# Substitutions in a nanobody designed against Borrelia acylphosphatase

The target is acylphosphatase from Borrelia garinii subsp. bavariensis.

Target sequence: MYKQQYFISGKVQGVGFRFFTEQIANNMKLKGFVKNLNDGRVEIVAFFNTNEQMKKFEKLLKNGNKYSNIENIEKKTLDENYPFQFNNFKIYY

Starting nanobody, numbered sequentially rather than by an antibody scheme: DVQLQASGGGSVQAGGSLRLSCVASQNIEDLWSMGWYRQVPGSQRERVALISAKKITYAGSVEGRFTISRDNAKNSIYLQMNNLKPEDSAVYYCRANLFKVYWGQGTQVTVSS

The predicted pose of the binder on its target:
Amino acid sequence: MYKQQYFISGKVQGVGFRFFTEQIANNMKLKGFVKNLNDGRVEIVAFFNTNEQMKKFEKLLKNGNKYSNIENIEKKTLDENYPFQFNNFKIYY
Amino acid sequence: DVQLQASGGGSVQAGGSLRLSCVASQNIEDLWSMGWYRQVPGSQRERVALISAKKITYAGSVEGRFTISRDNAKNSIYLQMNNLKPEDSAVYYCRANLFKVYWGQGTQVTVSS
Repeated sequence: MYKQQYFISGKVQGVGFRFFTEQIANNMKLKGFVKNLNDGRVEIVAFFNTNEQMKKFEKLLKNGNKYSNIENIEKKTLDENYPFQFNNFKIYY
Repeated sequence: DVQLQASGGGSVQAGGSLRLSCVASQNIEDLWSMGWYRQVPGSQRERVALISAKKITYAGSVEGRFTISRDNAKNSIYLQMNNLKPEDSAVYYCRANLFKVYWGQGTQVTVSS
């Protein structure tokens, strides 16, 4: 199980990026969330069963949607004590 | 980890040109972004130019004078700096992003009037 937290900077708010992320995650049956942060970044938390699934998700994010432009991605591995569980992948507000 | 080697700094008179180079330790096609930042003593590093997934971005103060470019075969980016001004004097740093931010060592640019 790979539990990852991403912080994404660039032209990523107000351009459909959260919806794009949700579509990818639902097509891949991932669990977690995506939300806009007050500082202009997007936060993604996603749980993966395999390294290959994680790399596929990251590659699809890099391609982006038509209107977004990612300038920076930071990635943090969440440890086994991360307290939140997810049954699906949602946009949080 | 991504390692970055920057070079090409030096001293020039105002109106002159310099070309900075930065070589990465891995395929730059795999990086999320690469770019150039600069720092004068007592200030924070400021972005000069960035190549991201879909576009190139410049600081307003250098637009039209500086050009960032990429050579994937050499794992390198470049900064062509034309019409240099004394206010362009700084240490220039290469920066890359691959889930973390990586910095090269600085290269000094000095522009005398």

Every structure and outcome here is a computed prediction, not a measurement.

Mutant 1. K54R/F99V alters two loops of the starting binder, our first incumbent. In CDR2, Lys54 hydrogen-bonds to target Asn65, Ser68 and Asn69. In CDR3, Phe99 rests against target Tyr6, Glu58, Ile73 and Lys75 and pairs its backbone with Ile73 and Lys75. The modelled interface deteriorates sharply, and no reliable pose emerges. Valine may be too small to replace the ring, but either substitution could be responsible.

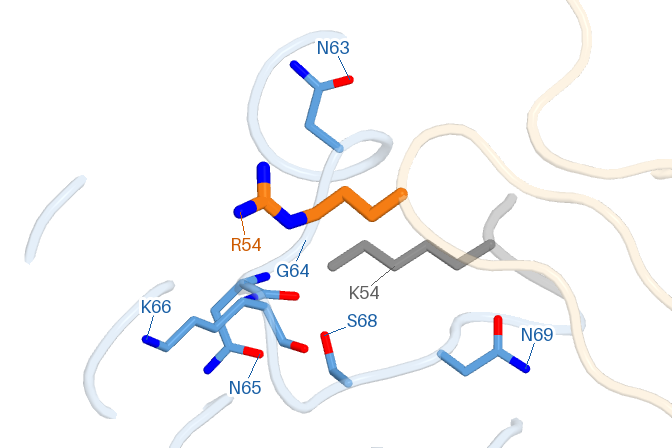
K54R beside target Asn63 to Lys66, Ser68 and Asn69, with the old side chain gray, the new one orange and target residues blue. Dashes in these pictures mark polar contacts in a single prediction; some don't hold up in repeat predictions, and the text doesn't count them.

Mutant 2. S33Y replaces a CDR1 serine that hydrogen-bonds to the backbone of target Glu71. The predicted loss is large, and the binder cannot be placed with confidence. A serine reaching the target's main chain must lie close to it, so tyrosine probably has too little room.

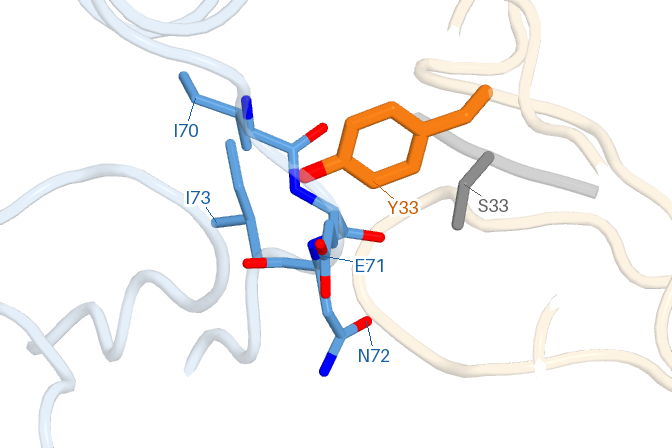
S33Y with target Ile70, Glu71, Asn72 and Ile73.

Mutant 3. L31F/A53P changes Leu31 in CDR1, whose backbone hydrogen-bonds to target Lys62, and Ala53 in CDR2, which grazes target Lys62, Asn69 and Ile70. Predicted binding is about the same, and the incumbent stays. Both new residues keep the old contacts, while binder Phe99 loses touch with target Tyr6. A main-chain bond can survive a change of side chain, which may explain the tolerance at position 31.

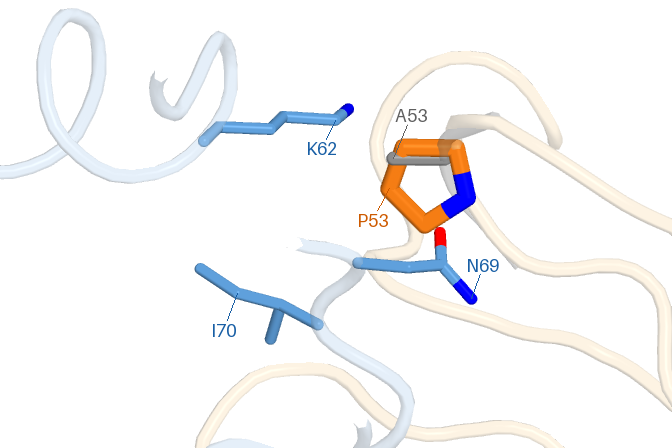
A53P near target Lys62, Asn69 and Ile70.

Mutant 4. L50F exchanges the CDR2 leucine lying against target Glu71 for an aromatic residue. This mutant underperforms badly in silico and yields no trustworthy pose. The rigid ring may crowd Glu71, which also forms a salt bridge with the binder's framework residue Arg47.

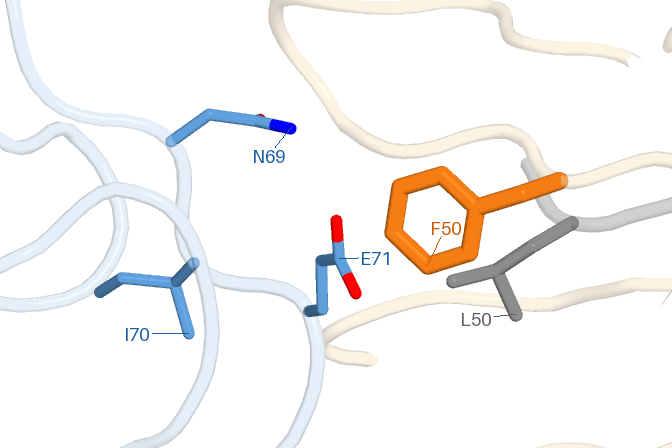
L50F alongside target Asn69, Ile70 and Glu71.

Mutant 5. A53S adds a hydroxyl to the CDR2 alanine that brushes target Lys62, Asn69 and Ile70. The modelled interface improves, and this mutant becomes the incumbent. Ser53 packs against target Ile70 and hydrogen-bonds to its backbone through both main chain and side chain. Binder Lys54 trades its bond to target Ser68 for one to Asn63 and settles against Asn69. A small hydrogen-bond donor seems well suited to this exposed stretch of target backbone.

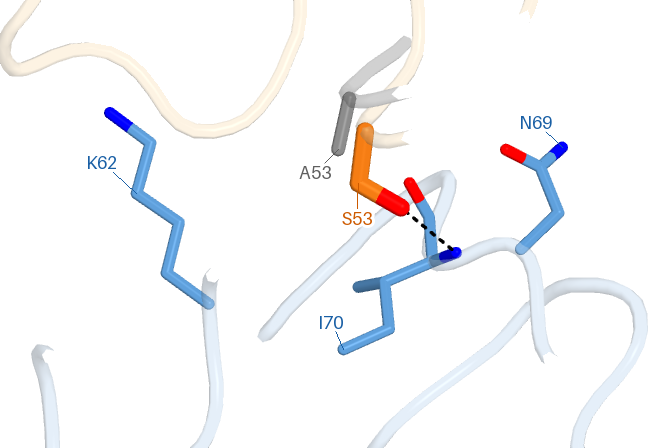
A53S with target Lys62, Asn69 and Ile70.

Mutant 6. L31E puts an acid in place of the CDR1 leucine whose backbone bonds to target Lys62. The substitution is expected to reduce affinity greatly, and no dependable pose is found. The contacts do not explain this, since glutamate could make the same backbone bond. With phenylalanine tolerated earlier, the loop may need a hydrophobic residue here to hold its shape.

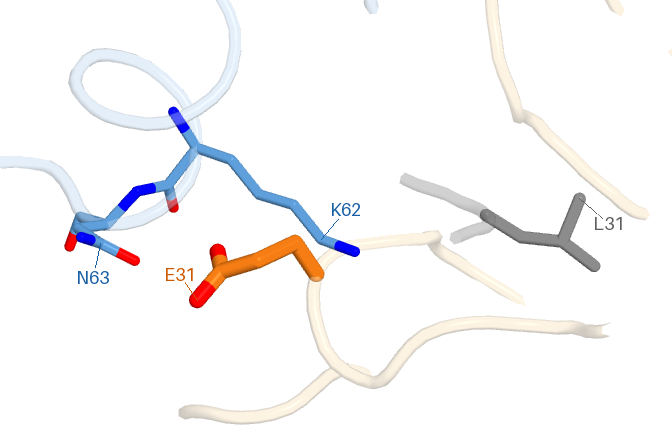
L31E laid onto the earlier design's pose, near target Lys62 and Asn63.

Mutant 7. S53D replaces the CDR2 serine that packs on target Ile70 and bonds to its backbone. A large predicted loss follows, with no convincing placement of the binder. Aspartate is bigger and, when ionized, cannot donate a hydrogen bond, so it probably fits poorly against a backbone carbonyl.

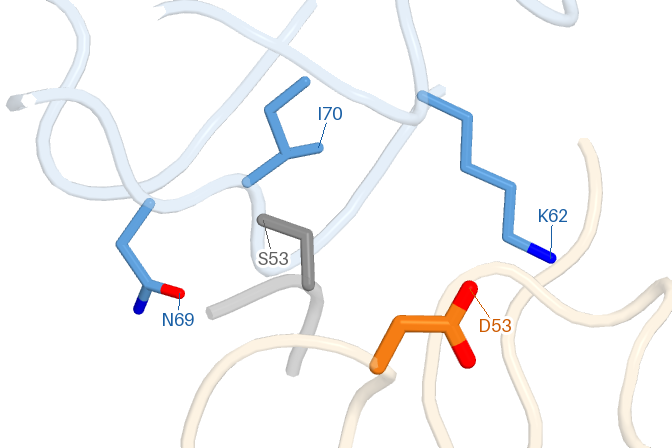
S53D superposed on the earlier design's pose, with target Lys62, Asn69 and Ile70.

Mutant 8. W32F shrinks the CDR1 aromatic residue that, in the incumbent, lies against target Glu58, Lys62 and Ile73. The predicted gain is large, and we carry W32F forward alongside A53S. Phe32 keeps Lys62 and Ile73 but leaves Glu58. Binder Lys54 now packs on target Lys66 and regains its bond to Ser68, while binder Leu31 loses its bond to Lys62. The smaller ring may let the loops seat better while still covering a nonpolar patch.

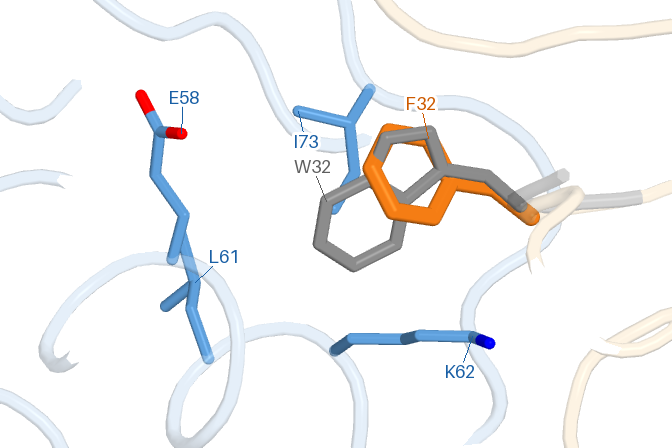
W32F among target Glu58, Leu61, Lys62 and Ile73.

Mutant 9. K54S shortens the CDR2 lysine that bonds to the backbones of target Asn63, Asn65 and Ser68, packs on Lys66, and bonds to Asn69 through its own backbone. The modelled interface deteriorates severely, leaving the pose uncertain. Lysine's long arm can carry an amino group to carbonyls along this target loop, and serine presumably cannot reach them.

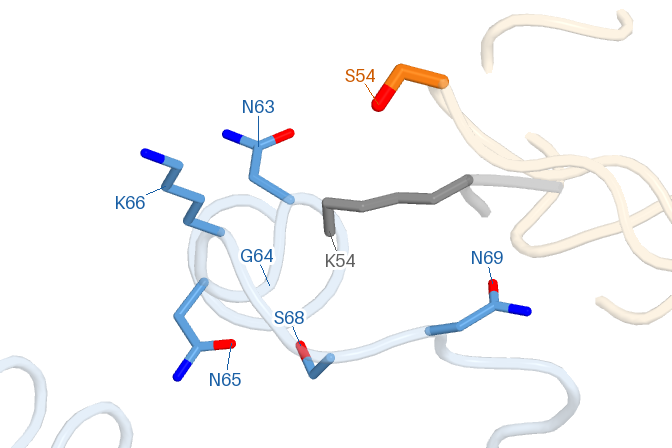
K54S beside target Asn63 to Lys66, Ser68 and Asn69.

Mutant 10. M34I/S52G changes Met34 in CDR1, which has no steady contact with the target, and Ser52 in CDR2, which bonds to target Asn69 and packs on Glu71. The pair outperforms the incumbent in silico, and both substitutions are kept. Ile34 likewise makes no steady contact, and Gly52 only skims target Asn69 and Ile70. Binder Ser53 loses a bond to Asn69, Lys54 lets go of Asn65 and Lys66, and Lys55 approaches the like-charged target Lys11. These contacts do not explain the gain. Loop shape or internal packing might, but neither substitution can be credited alone.

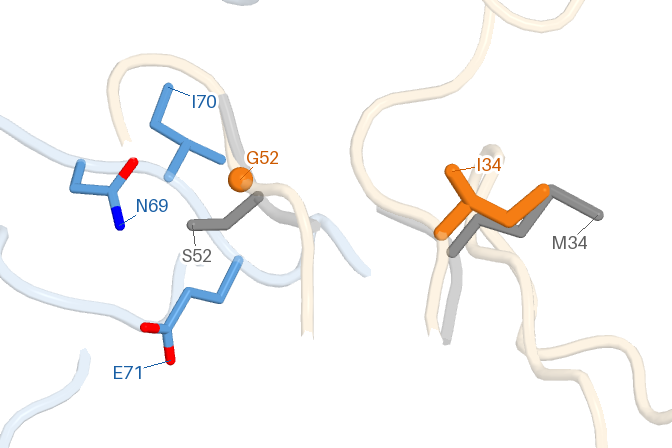
S52G and M34I, with target Asn69, Ile70 and Glu71.

Mutant 11. L50Q makes a polar residue of the CDR2 leucine that packs against target Glu71. The result is a large predicted loss. Gln50 hardly reaches Glu71. Together with L50F, this suggests that leucine's shape and nonpolar surface both matter for supporting the glutamate's hydrocarbon stem.

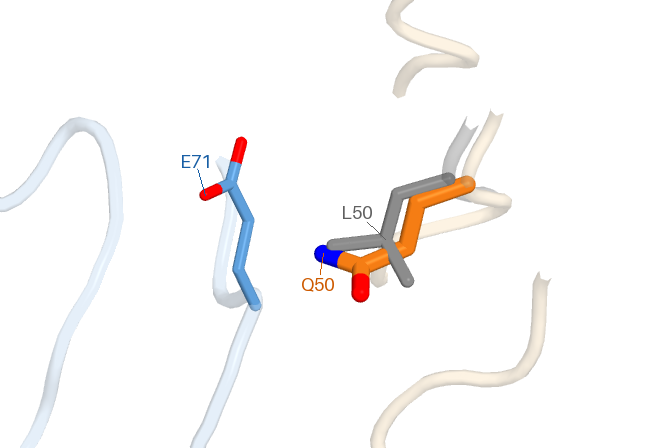
L50Q next to target Glu71.

Mutant 12. F32I swaps the CDR1 ring resting on target Lys62 and Ile73 for a branched aliphatic side chain. In silico the mutant is roughly level with the incumbent, so Phe32 stays. Ile32 keeps both contacts and adds target Asn72. The backbone bond to Lys62 passes from binder Glu29 to Asp30, and binder Phe99 loses its backbone pairing with Ile73. The site appears to need a moderately sized hydrophobic group, which need not be aromatic.

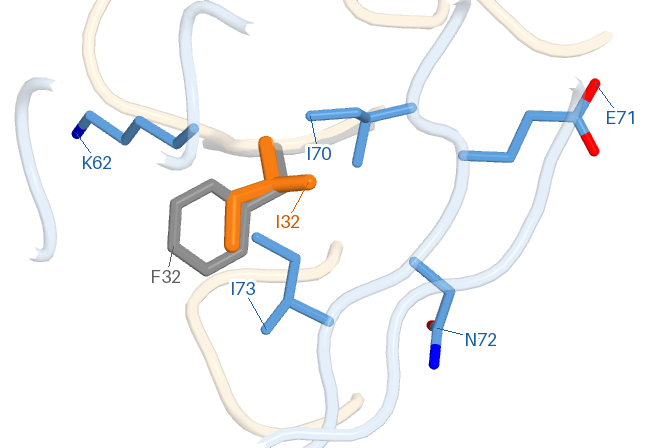
F32I with target Lys62 and Ile70 to Ile73.

Mutant 13. L50S/F99V shrinks both the CDR2 leucine on target Glu71 and the CDR3 phenylalanine on target Tyr6, Glu58, Ile73 and Lys75. The combination is expected to reduce affinity markedly and gives no credible pose. Both substitutions remove nonpolar surface, and their effects cannot be separated. As in mutant 1, F99V has a companion, so its individual cost remains unknown.

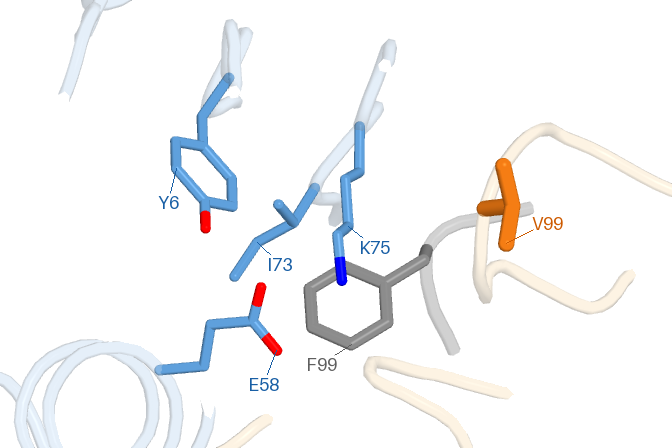
F99V among target Tyr6, Glu58, Ile73 and Lys75.

Mutant 14. S53A restores the original CDR2 alanine. In the incumbent, Ser53 makes main-chain bonds to target Asn69 and Ile70, packs on Ile70 and bonds its hydroxyl to the Ile70 backbone. The reversion underperforms by a wide margin in silico. Ala53 retains everything except the hydroxyl's bond, and binder Lys54 even recovers a bond to target Asn65. Read with mutant 5, this points to the hydroxyl as the source of serine's advantage.

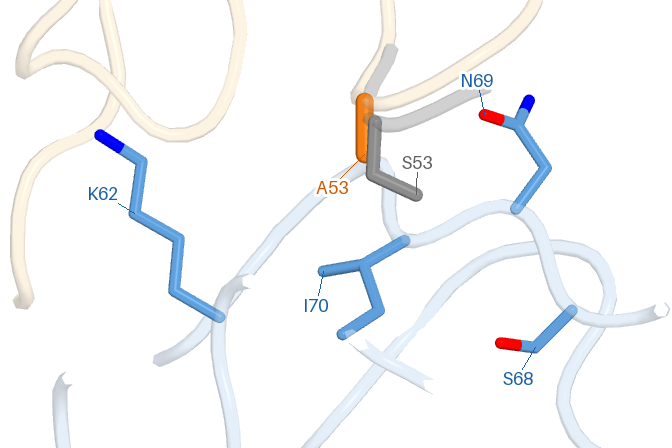
S53A with target Lys62, Ser68, Asn69 and Ile70.

Mutant 15. S53H places an imidazole where the CDR2 serine bonds to target Asn69 and Ile70. The modelled interface deteriorates greatly, and the binder's position becomes unreliable. Histidine can donate a hydrogen bond, but its ring is probably too bulky to do so from serine's position.

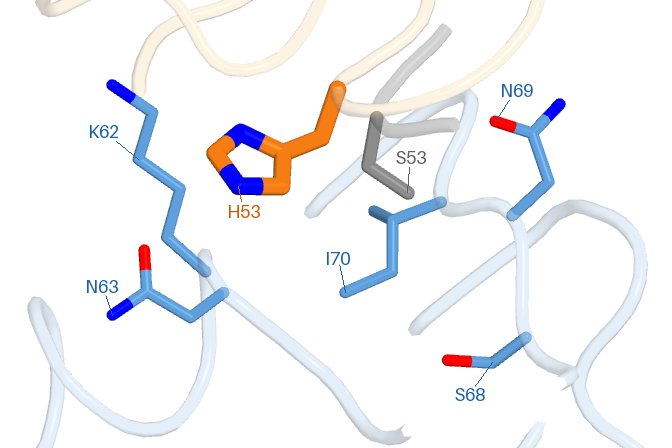
S53H near target Lys62, Asn63, Ser68, Asn69 and Ile70.

Mutant 16. S53Y replaces the same serine, tucked against target Asn69 and Ile70, with a residue that also bears a hydroxyl. The predicted loss is again large, with no secure pose. Tyrosine holds its hydroxyl at the far end of a ring, so it likely overshoots the Ile70 backbone and crowds the site.

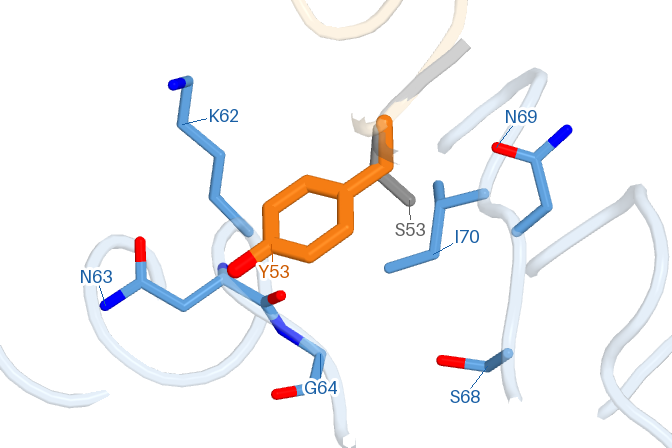
S53Y laid onto the earlier design's pose, with target Lys62 to Gly64 and Ser68 to Ile70.

Mutant 17. D30R reverses the charge of a CDR1 aspartate that only brushes target Lys62. Predicted binding is essentially unchanged, and the incumbent stands. Arg30 makes the same marginal contact. The side chain probably faces solvent, where its charge matters little despite the nearby lysine.

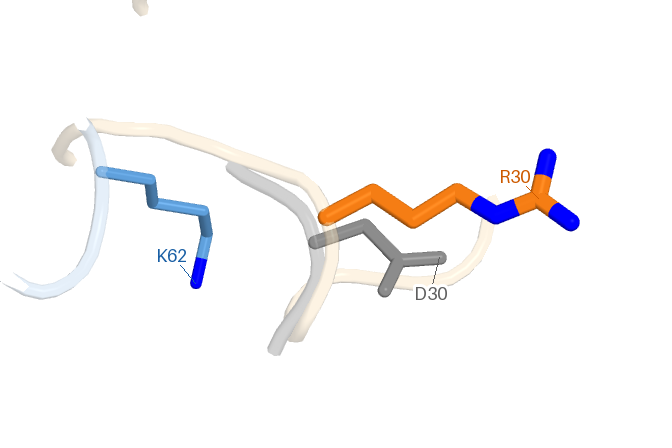
D30R near target Lys62.

Mutant 18. F99N puts a small amide in place of the CDR3 ring that covers target Tyr6, Glu58, Ile73 and Lys75, at a position whose backbone pairs with Ile73 and Lys75. This is expected to reduce affinity substantially. Asn99 holds on to Lys75 alone, and new packing by binder Phe32 on target Ile70 and binder Asn97 on Ile73 does not compensate. The ring seems both to fill a nonpolar patch and to keep CDR3 aligned with the target strand.

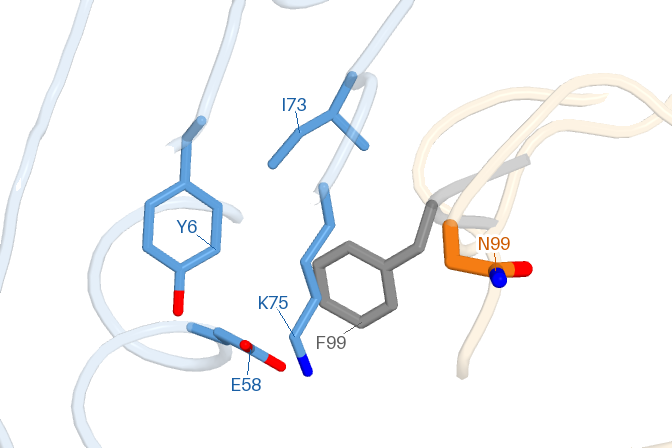
F99N with target Tyr6, Glu58, Ile73 and Lys75.

Mutant 19. K55L removes the charge from a CDR2 lysine that packs on target Asn69, bonds to it through the backbone and lies close to target Lys11. The mutant underperforms in silico, plainly though not drastically. Leu55 keeps the Asn69 contacts, the like-charge pairing disappears, and binder Lys54 regains target Asn65 and Lys66. These contacts do not account for the loss, and they show that removing an apparent repulsion need not help.

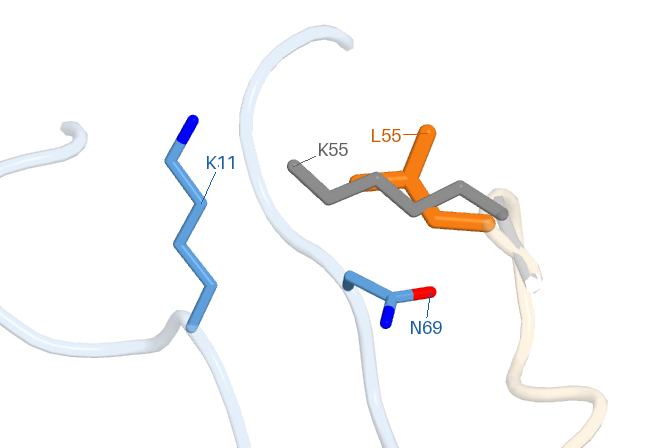
K55L with target Lys11 and Asn69.

The best design overall is mutant 10, which carries W32F/M34I/S52G/A53S. It far outperforms the starting nanobody in silico, and its interface is predicted with confidence.

Final sequence: DVQLQASGGGSVQAGGSLRLSCVASQNIEDLFSIGWYRQVPGSQRERVALIGSKKITYAGSVEGRFTISRDNAKNSIYLQMNNLKPEDSAVYYCRANLFKVYWGQGTQVTVSS

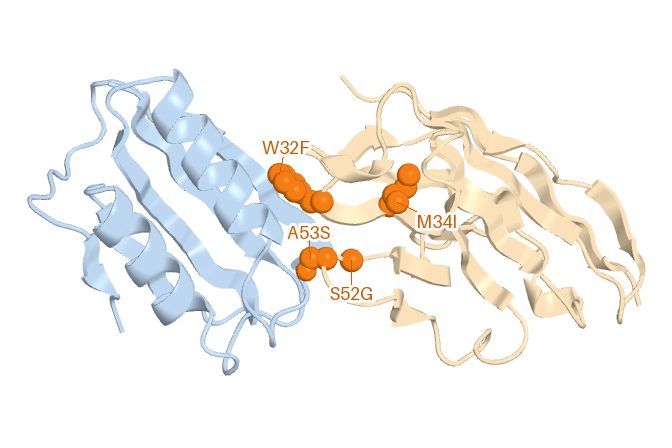
The whole final complex, with the target pale blue, the binder pale orange and the side chains that differ from the start as orange spheres.

The predictions favor a binder that follows the target strand from Ile70 to Lys75 and bonds to exposed backbone there and in the preceding loop. In CDR2, they favor serine at 53, small enough to fit and able to donate a bond to target Ile70, and lysine at 54, long enough to reach the backbone around target Asn63. Lysine is also preferred to leucine at 55. Target Glu71 is held by binder Ser33, Leu50 and Arg47. Binder Arg95 and Asn97 bond to target Asn72, although these residues, like Arg47, are never varied.

For nonpolar contact, the predictions favor phenylalanine at binder position 99, over target Tyr6, Ile73 and Lys75, and phenylalanine or isoleucine rather than tryptophan at 32, against target Lys62 and Ile73. Ile34 and Gly52 are supported only as a pair, and position 30 tolerates either charge. The changes the predictions argue against are bulk at 33 or 53, an acid at 31 or 53, loss of the hydroxyl at 53, a short side chain at 54, an aromatic or polar replacement for Leu50, and a small polar residue at 99.